Nanobody substitutions at a β-strand site of a PEFG-CTERM domain-containing protein

A site built from β-strands poses a mixed chemical problem: a binder has to cover nonpolar side chains on a fairly shallow surface while accommodating the polar backbone groups and charges among them. The site examined here, on a PEFG-CTERM domain-containing protein from a Nitrososphaerota archaeon, combined isoleucine, leucine and alanine with serine, threonine and a loop aspartate.

Target sequence: MAAAIALVVVVGFSASTDQIDITTVTDIIPSSTPQIIINVDGSSYKTADIISISGSIKSADGKSVELSIENTSGDKIWREYIDIKNNGQFSTLIIAAGFGWDDSGTYVLKAQHNELENKIKFSFSA

Starting nanobody sequence: QVQLVESGGGLVQAGGSLRLSCAASGITFSNSFEGWYRQAPGKERELVAGIIIGSGRIYYADSVKGRFTISRDNAKNTVYLQMNSLKPEDTAVYYCAAKLPGSNPKPYWGQGTQVTVSS

Backbone model:
């Protein structure tokens, strides 16, 4: 769902813009805000880098969000419950080193809160 | 605004001990990283030990496990590195670092303190 809106739109703003699938004009493809927003502070990391994780939940029900990371093999190498602030925001830091940080590739950060979930990817070089 | 001040470095014989301190100001230490990096001449800076404030997770480099201990005194806003069984290979400038949650990918750094382990 959210991944289907990963729109890398390089549409020329010509007088006859009629390409809907490659529309870089974001006015006609309104951004839908996921109920859980998660971010990391970079797109790629190396061993022992410190990753800042942040995000928000629009309609939090409860005190915490579950965050987890899966490595290139799909193994869950980290999981924590992180407190959600009164404004719905959450944040934490992790060290990209130790158990499970063995292979270079694409890692997945997942957030889950009750029935809500979201995930993003980042690159890691061992 | 953020300031990190290291102390406790010096010259010590192999097998000896040193305790490094890093006093911090300008930071509220919830959900932050604090740690010690070291850099020997001609080598890249490496993370030696780190702690995530809040979760309490601790990291040690393999080369120092069992010999070094990171700890924190929240009341003094100070992180410590107890270095025991020191080896000549531990000789380096040791830097305290802190990272806050947010968009800034770079840690804050102290000025460094020299540790020299003589054989």
């Amino acid at each position: 769902m959210a991944a289907a809106i990963a729109l890398v739109v390089v549409v020329g703003f010509s007088a006859s813009t009629d390409q809907i699938d490659i529309t870089t004009v974001t006015d006609i493809i309104p951004s839908s805000t996921p109920q859980i927003i998660i971010n990391v502070d970079g797109s790629s990391y190396k061993t022992a880098d410190i990753i800042s994780i942040s995000g928000s939940i629009k309609s939090a029900d409860g005190k915490s969000v579950e965050l987890s990371i899966e490595n290139t093999s799909g193994d869950k190498i980290w999981r924590e419950y992180i407190d959600i602030k009164n404004n719905g925001q959450f944040s934490t830091l992790i060290i990209a080193a130790g158990f499970g940080w063995d292979d270079s590739g694409t890692y997945v950060l997942k957030a889950q809160h009750n029935e809500l979930e979201n995930k993003i990817k980042f690159s890691f070089s061992a | 605004q953020v300031q990190l001040v290291e102390s406790g470095g010096g010259l010590v014989q192999a097998g000896g001990s040193l305790r490094l301190s890093c006093a911090a100001s300008g930071i509220t230490f919830s959900n932050s990283f604090e740690g010690w990096y070291r850099q020997a001449p001609g080598k890249e800076r490496e993370l030696v030990a780190g702690i995530i404030i809040g979760s309490g997770r601790i990291y040690y480099a393999d080369s120092v496990k069992g010999r070094f201990t990171i700890s924190r005194d929240n009341a003094k806003n100070t992180v410590y590195l107890q270095m025991n069984s020191l080896k000549p290979e531990d000789t380096a400038v040791y830097y305290c670092a802190a990272k806050l949650p947010g968009s800034n990918p770079k840690p804050y750094w102290g000025q460094g303190t020299q540790v020299t382990v003589s054989s």

Every structure and binding outcome described here was predicted by computation, and none was measured. Residues were numbered sequentially along each chain, without an antibody numbering scheme.

In the starting model, binder F33 in CDR1, I52 and Y59 in CDR2, and P101 in CDR3 covered a nonpolar patch around target I50, L93 and I95. Binder K99 formed a salt bridge with target D41 and a hydrogen bond to the backbone of target I50, while binder R57 paired with target E80. Each trial modified the current lead, meaning the best design up to that point.

1. F33W was expected to reduce affinity relative to the starting design. The new tryptophan in CDR1 lay against target I50 and I95, as the phenylalanine had, but binder I52 lost its packing with target I95, and binder R57 its packing with target W78. The larger ring may have fitted only at the expense of the neighbouring CDR2 contacts. The substitution was not kept.

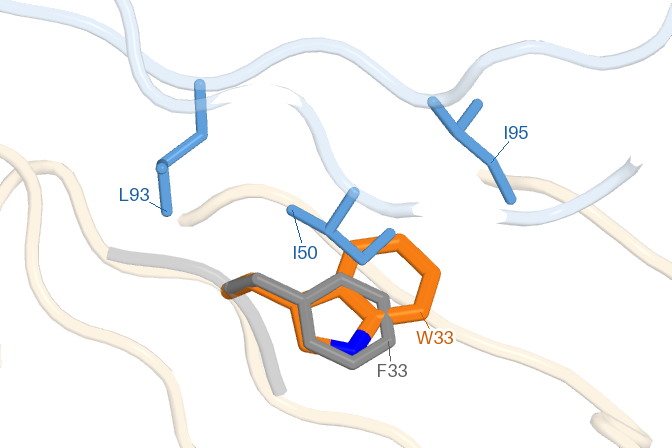
F33W is shown with target I50, L93 and I95, with the old side chain in gray, the new one in orange and target residues in blue. Dashes in these pictures mark polar contacts in a single prediction; the text goes by what most predictions agree on, which may be fewer bonds.

2. For F33I, a large reduction in affinity was expected. The variant could not be placed reliably on the target, so its contacts could not be assessed. Isoleucine is nonpolar but shorter than phenylalanine and branched near the backbone, which suggested that hydrophobicity alone was insufficient to span target I50 and I95. The starting design remained the current lead.

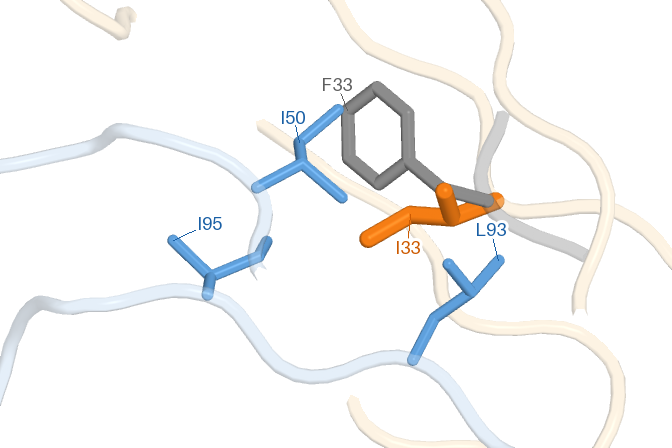
F33I is shown with target I50, L93 and I95.

3. G50Y, in CDR2, was expected to reduce affinity sharply and was discarded. The tyrosine rested against target I95, which the glycine had only grazed. Binder R57 also gained a hydrogen bond to the backbone of target L93, and binder P107 met target I50. However, binder N31 lost its hydrogen bond to the backbone of target S91, and binder L47 and I52 lost their packing with target A48 and I95, respectively. A bulky ring in place of glycine probably forced the surrounding interface into a poorer arrangement.

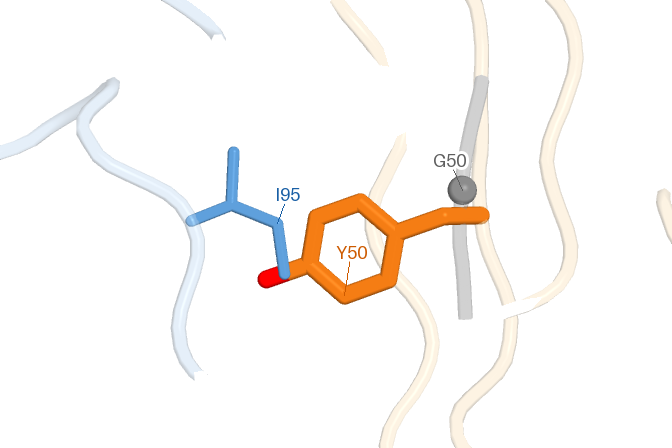
G50Y is shown beside target I95.

4. The pair F33Y+G102D lowered the expected affinity and was not carried forward. Binder Y33 preserved the contacts with target I50 and I95, although it brought a hydroxyl to that nonpolar surface. In CDR3, the backbone of G102 had formed a hydrogen bond with target S52, whereas D102 made only marginal contact. Either the added hydroxyl or the missing bond could have been responsible.

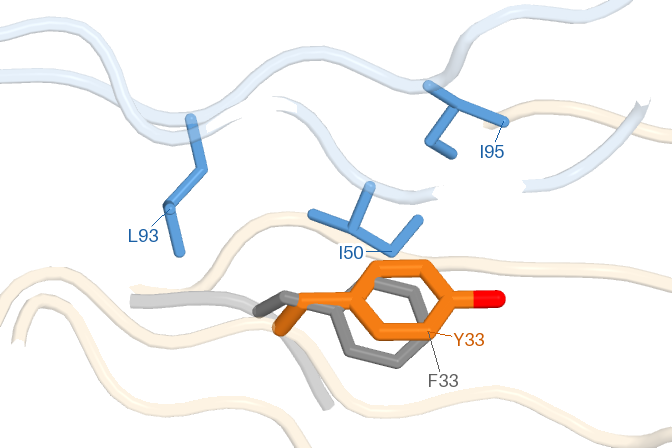
F33Y is shown with target I50, L93 and I95.

5. S55V+Y59N was expected to leave affinity about unchanged. Binder position 55 only skirted target E80 as either serine or valine. Binder Y59 had lain against target I95 and A97, while asparagine merely brushed these residues and target G98. Packing also disappeared between binder R57 and target W78, and between binder K99 and target L93. The contacts did not explain why these losses cost so little, and the current lead was retained.

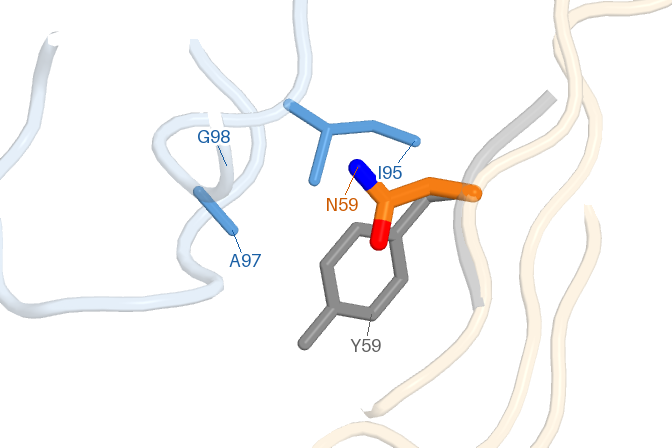
Y59N is shown with target I95, A97 and G98.

6. R57Q was expected to enhance affinity, and the variant became the current lead. The CDR2 arginine had leaned on target W78 and formed a salt bridge with target E80. Glutamine instead lay against target I95 and formed a hydrogen bond to its backbone, while binder N31 lost its bond to the backbone of target S91. Exposed salt bridges often contribute little because water competes for both charges, so a neutral amide engaging the strand beside the nonpolar patch may have been the more valuable partner.

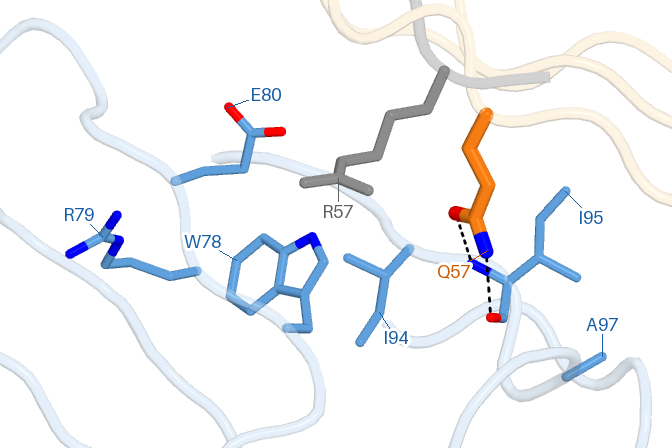
R57Q is shown with target W78, R79, E80, I94, I95 and A97.

7. With S103G added to the design carrying R57Q, no appreciable change in affinity was expected. The CDR3 serine had made slight contact with target S54, and glycine had no persistent partner. The backbone hydrogen bond between binder G102 and target S52 also disappeared, suggesting that it was dispensable in this setting. The substitution was not adopted.

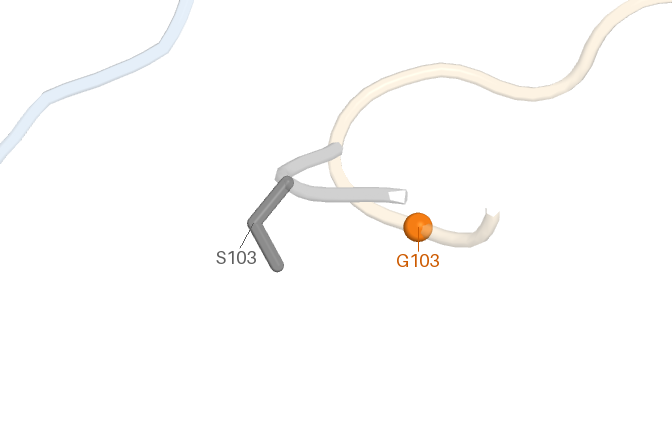
S103G is shown with the old binder laid onto the new pose and no target residue near enough to be drawn.

8. F33R+G50K was expected to reduce affinity greatly, leaving the current lead in place. Binder F33 had covered target I50 and I95, with binder G50 at the fringe of the latter, but the variant yielded no dependable binding geometry. Long, positively charged side chains would probably be costly to strip of water against these isoleucines, although neither substitution was tested alone.

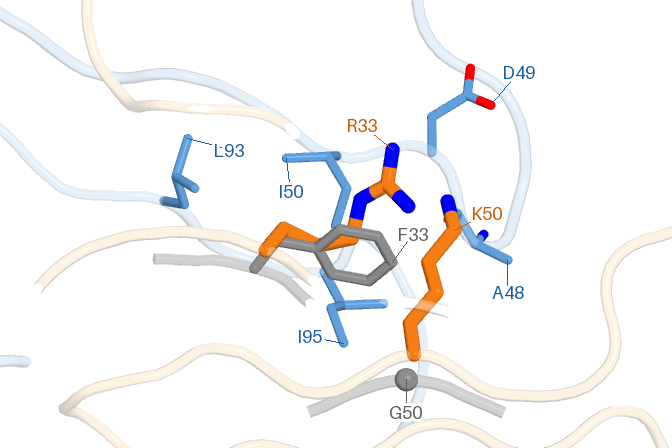
F33R+G50K is shown with target A48, D49, I50, L93 and I95.

9. Combining N31L+I52W brought a steep fall in expected affinity, and the pair was rejected. The nanobody adopted a different pose. Binder I52 had stretched across target L93, I94 and I95, whereas tryptophan met target I95 and A97. Leucine at binder position 31 lost the asparagine's faint contacts with target S91, T92 and L93. The indole may have been too large for the original fit along the strand, but a contribution from the leucine could not be excluded.

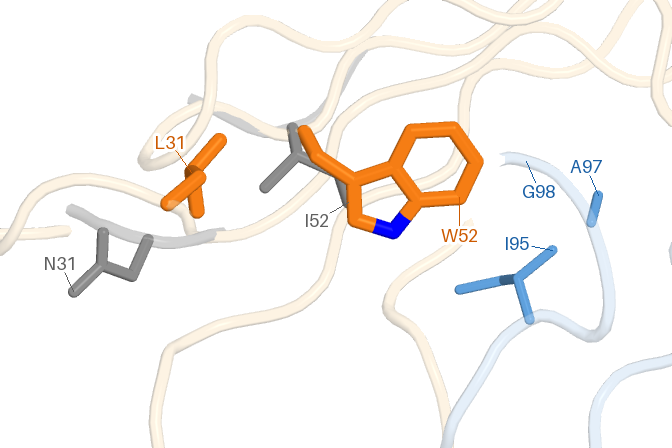
N31L+I52W is shown with target I95, A97 and G98, with the old binder laid onto the new pose.

10. N31D+E34M, both in CDR1, was expected to enhance affinity. Binder D31 only grazed target L93, where asparagine had lightly touched target S91, T92 and L93. Binder position 34 had no lasting target contact before or after, and binder K99 lost its packing with target L93. The contacts therefore did not explain the gain, which might have reflected a change in loop conformation or charge distribution. Both substitutions joined R57Q in the current lead.

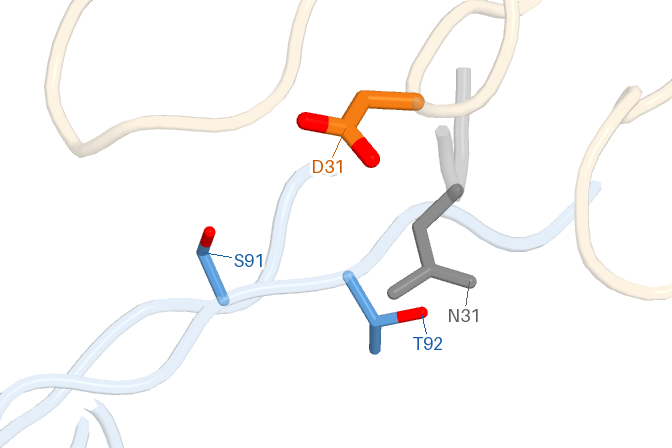
N31D is shown with target S91 and T92.

11. P105F left the expected affinity essentially level with that of the current lead. The CDR3 proline had rested against target D41 and S52, and phenylalanine kept only the contact with D41. The position appeared able to accept a larger nonpolar ring without benefiting from it, and proline was retained.

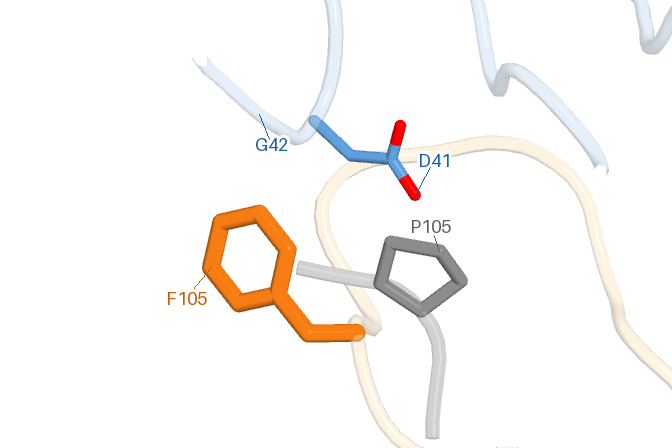
P105F is shown with target D41 and G42, with the old binder superimposed on the new pose.

12. For F33L+I51A, affinity was expected to be reduced. Leucine still reached target I50 and I95, while alanine lost the slight contact that binder I51 had made with target I95. Binder K99 regained its packing with target L93 but lost its hydrogen bond to the backbone of target I50, and binder I52 no longer lay against target I94. Either smaller side chain could have altered how the loops sat on the strands. Neither was kept.

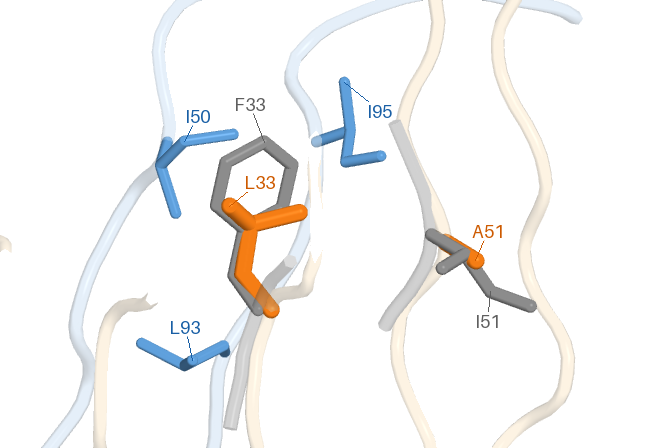
F33L+I51A is shown with target I50, L93 and I95.

13. F33I+P105D was expected to reduce affinity severely and was set aside. No trustworthy pose emerged to show what replaced the contacts of binder F33 with target I50 and I95, or of binder P105 with target D41 and S52. F33I alone had behaved similarly in trial 2 and was plausibly sufficient here. An aspartate near target D41 might have added charge repulsion.

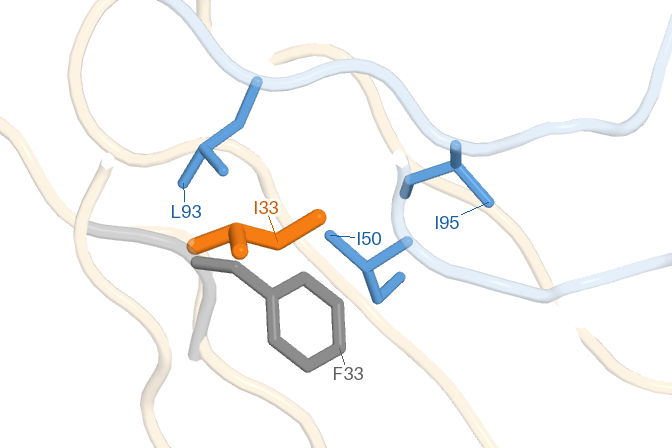
F33I is shown with target I50, L93 and I95, with the variant laid onto the earlier design's pose.

14. With Q57L+P105I, a large loss of affinity was expected, so the current lead stood. Leucine lacked the amide through which binder Q57 had bonded to the backbone of target I95, and it scarcely reached that residue. Binder I105 kept contact with target D41 but not S52. Binder L47 gained packing with target A48, but binder I52 lost it with target I94, as did binder P101 with target S91 and T92. The tolerance of P105F pointed toward Q57L as the cause, although β-branched isoleucine could have disturbed CDR3 in a way that phenylalanine did not.

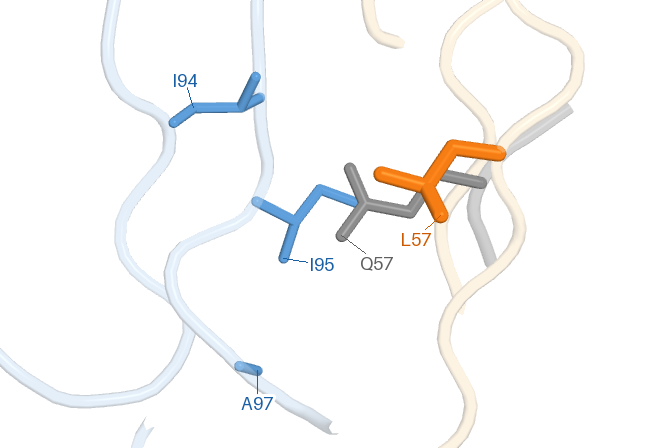
Q57L is shown with target I94, I95 and A97.

15. G54S+S103P was expected to have little effect on affinity. Binder position 54 in CDR2 made no sustained target contact as either residue. At binder position 103, serine had no stable partner in the current lead, and proline only brushed target D41 and S54. Both positions seemed too peripheral for these changes to matter, and the pair was not adopted.

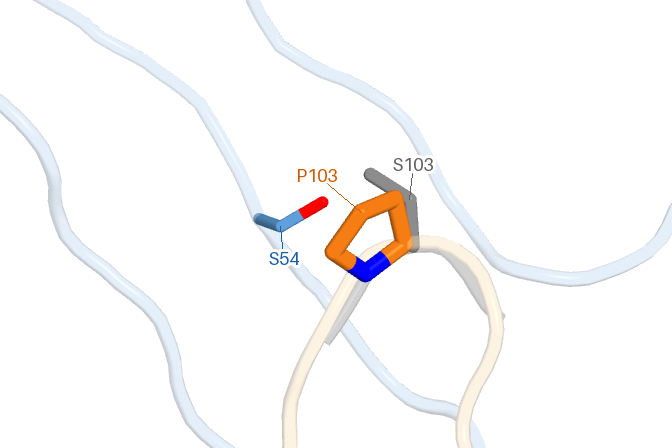
S103P is shown beside target S54.

The best design overall was that of trial 10, carrying N31D+E34M+R57Q. It was expected to have much higher affinity than the starting nanobody, and its interface was predicted with confidence.

Final sequence: QVQLVESGGGLVQAGGSLRLSCAASGITFSDSFMGWYRQAPGKERELVAGIIIGSGQIYYADSVKGRFTISRDNAKNTVYLQMNSLKPEDTAVYYCAAKLPGSNPKPYWGQGTQVTVSS

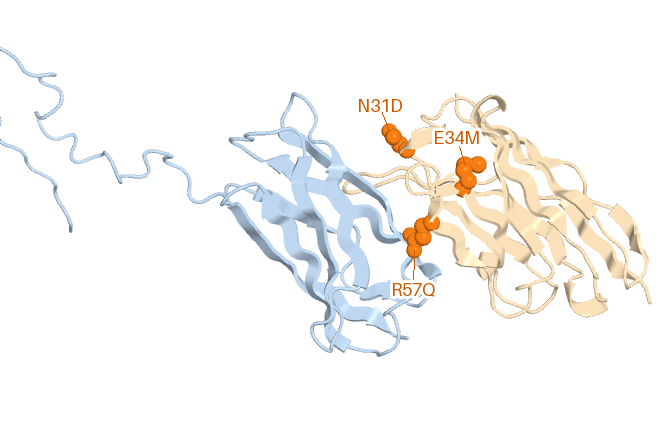
The final complex is shown with the target in pale blue, the binder in pale orange and the side chains that differ from the start as orange spheres.

The predictions favored a binder that covered target I50, L93, I94 and I95 with closely fitting nonpolar side chains. Phenylalanine was preferred at binder position 33, where every variant carrying a replacement fared worse. Isoleucine at binder position 52 and proline at 101 extended the cover along the strand, and glycine at 50 appeared to leave room for it. Binder Y59 and P105 also contacted the target, but each could be replaced in at least one variant without an evident penalty.

Around this patch, the favored design used polar side chains that could reach the target backbone. Glutamine was preferred to arginine at binder position 57, beside target I95. Binder K99, which was never varied, joined the backbone of target I50 to a salt bridge with target D41. Binder D31 and M34 were favored as a pair, for reasons the contacts left open. The predictions argued against isoleucine or tryptophan at binder position 33 and a bulky ring at 50. Less certainly, because the evidence came from paired substitutions, they also disfavored positive charges at binder positions 33 and 50, tryptophan at 52 and leucine at 57.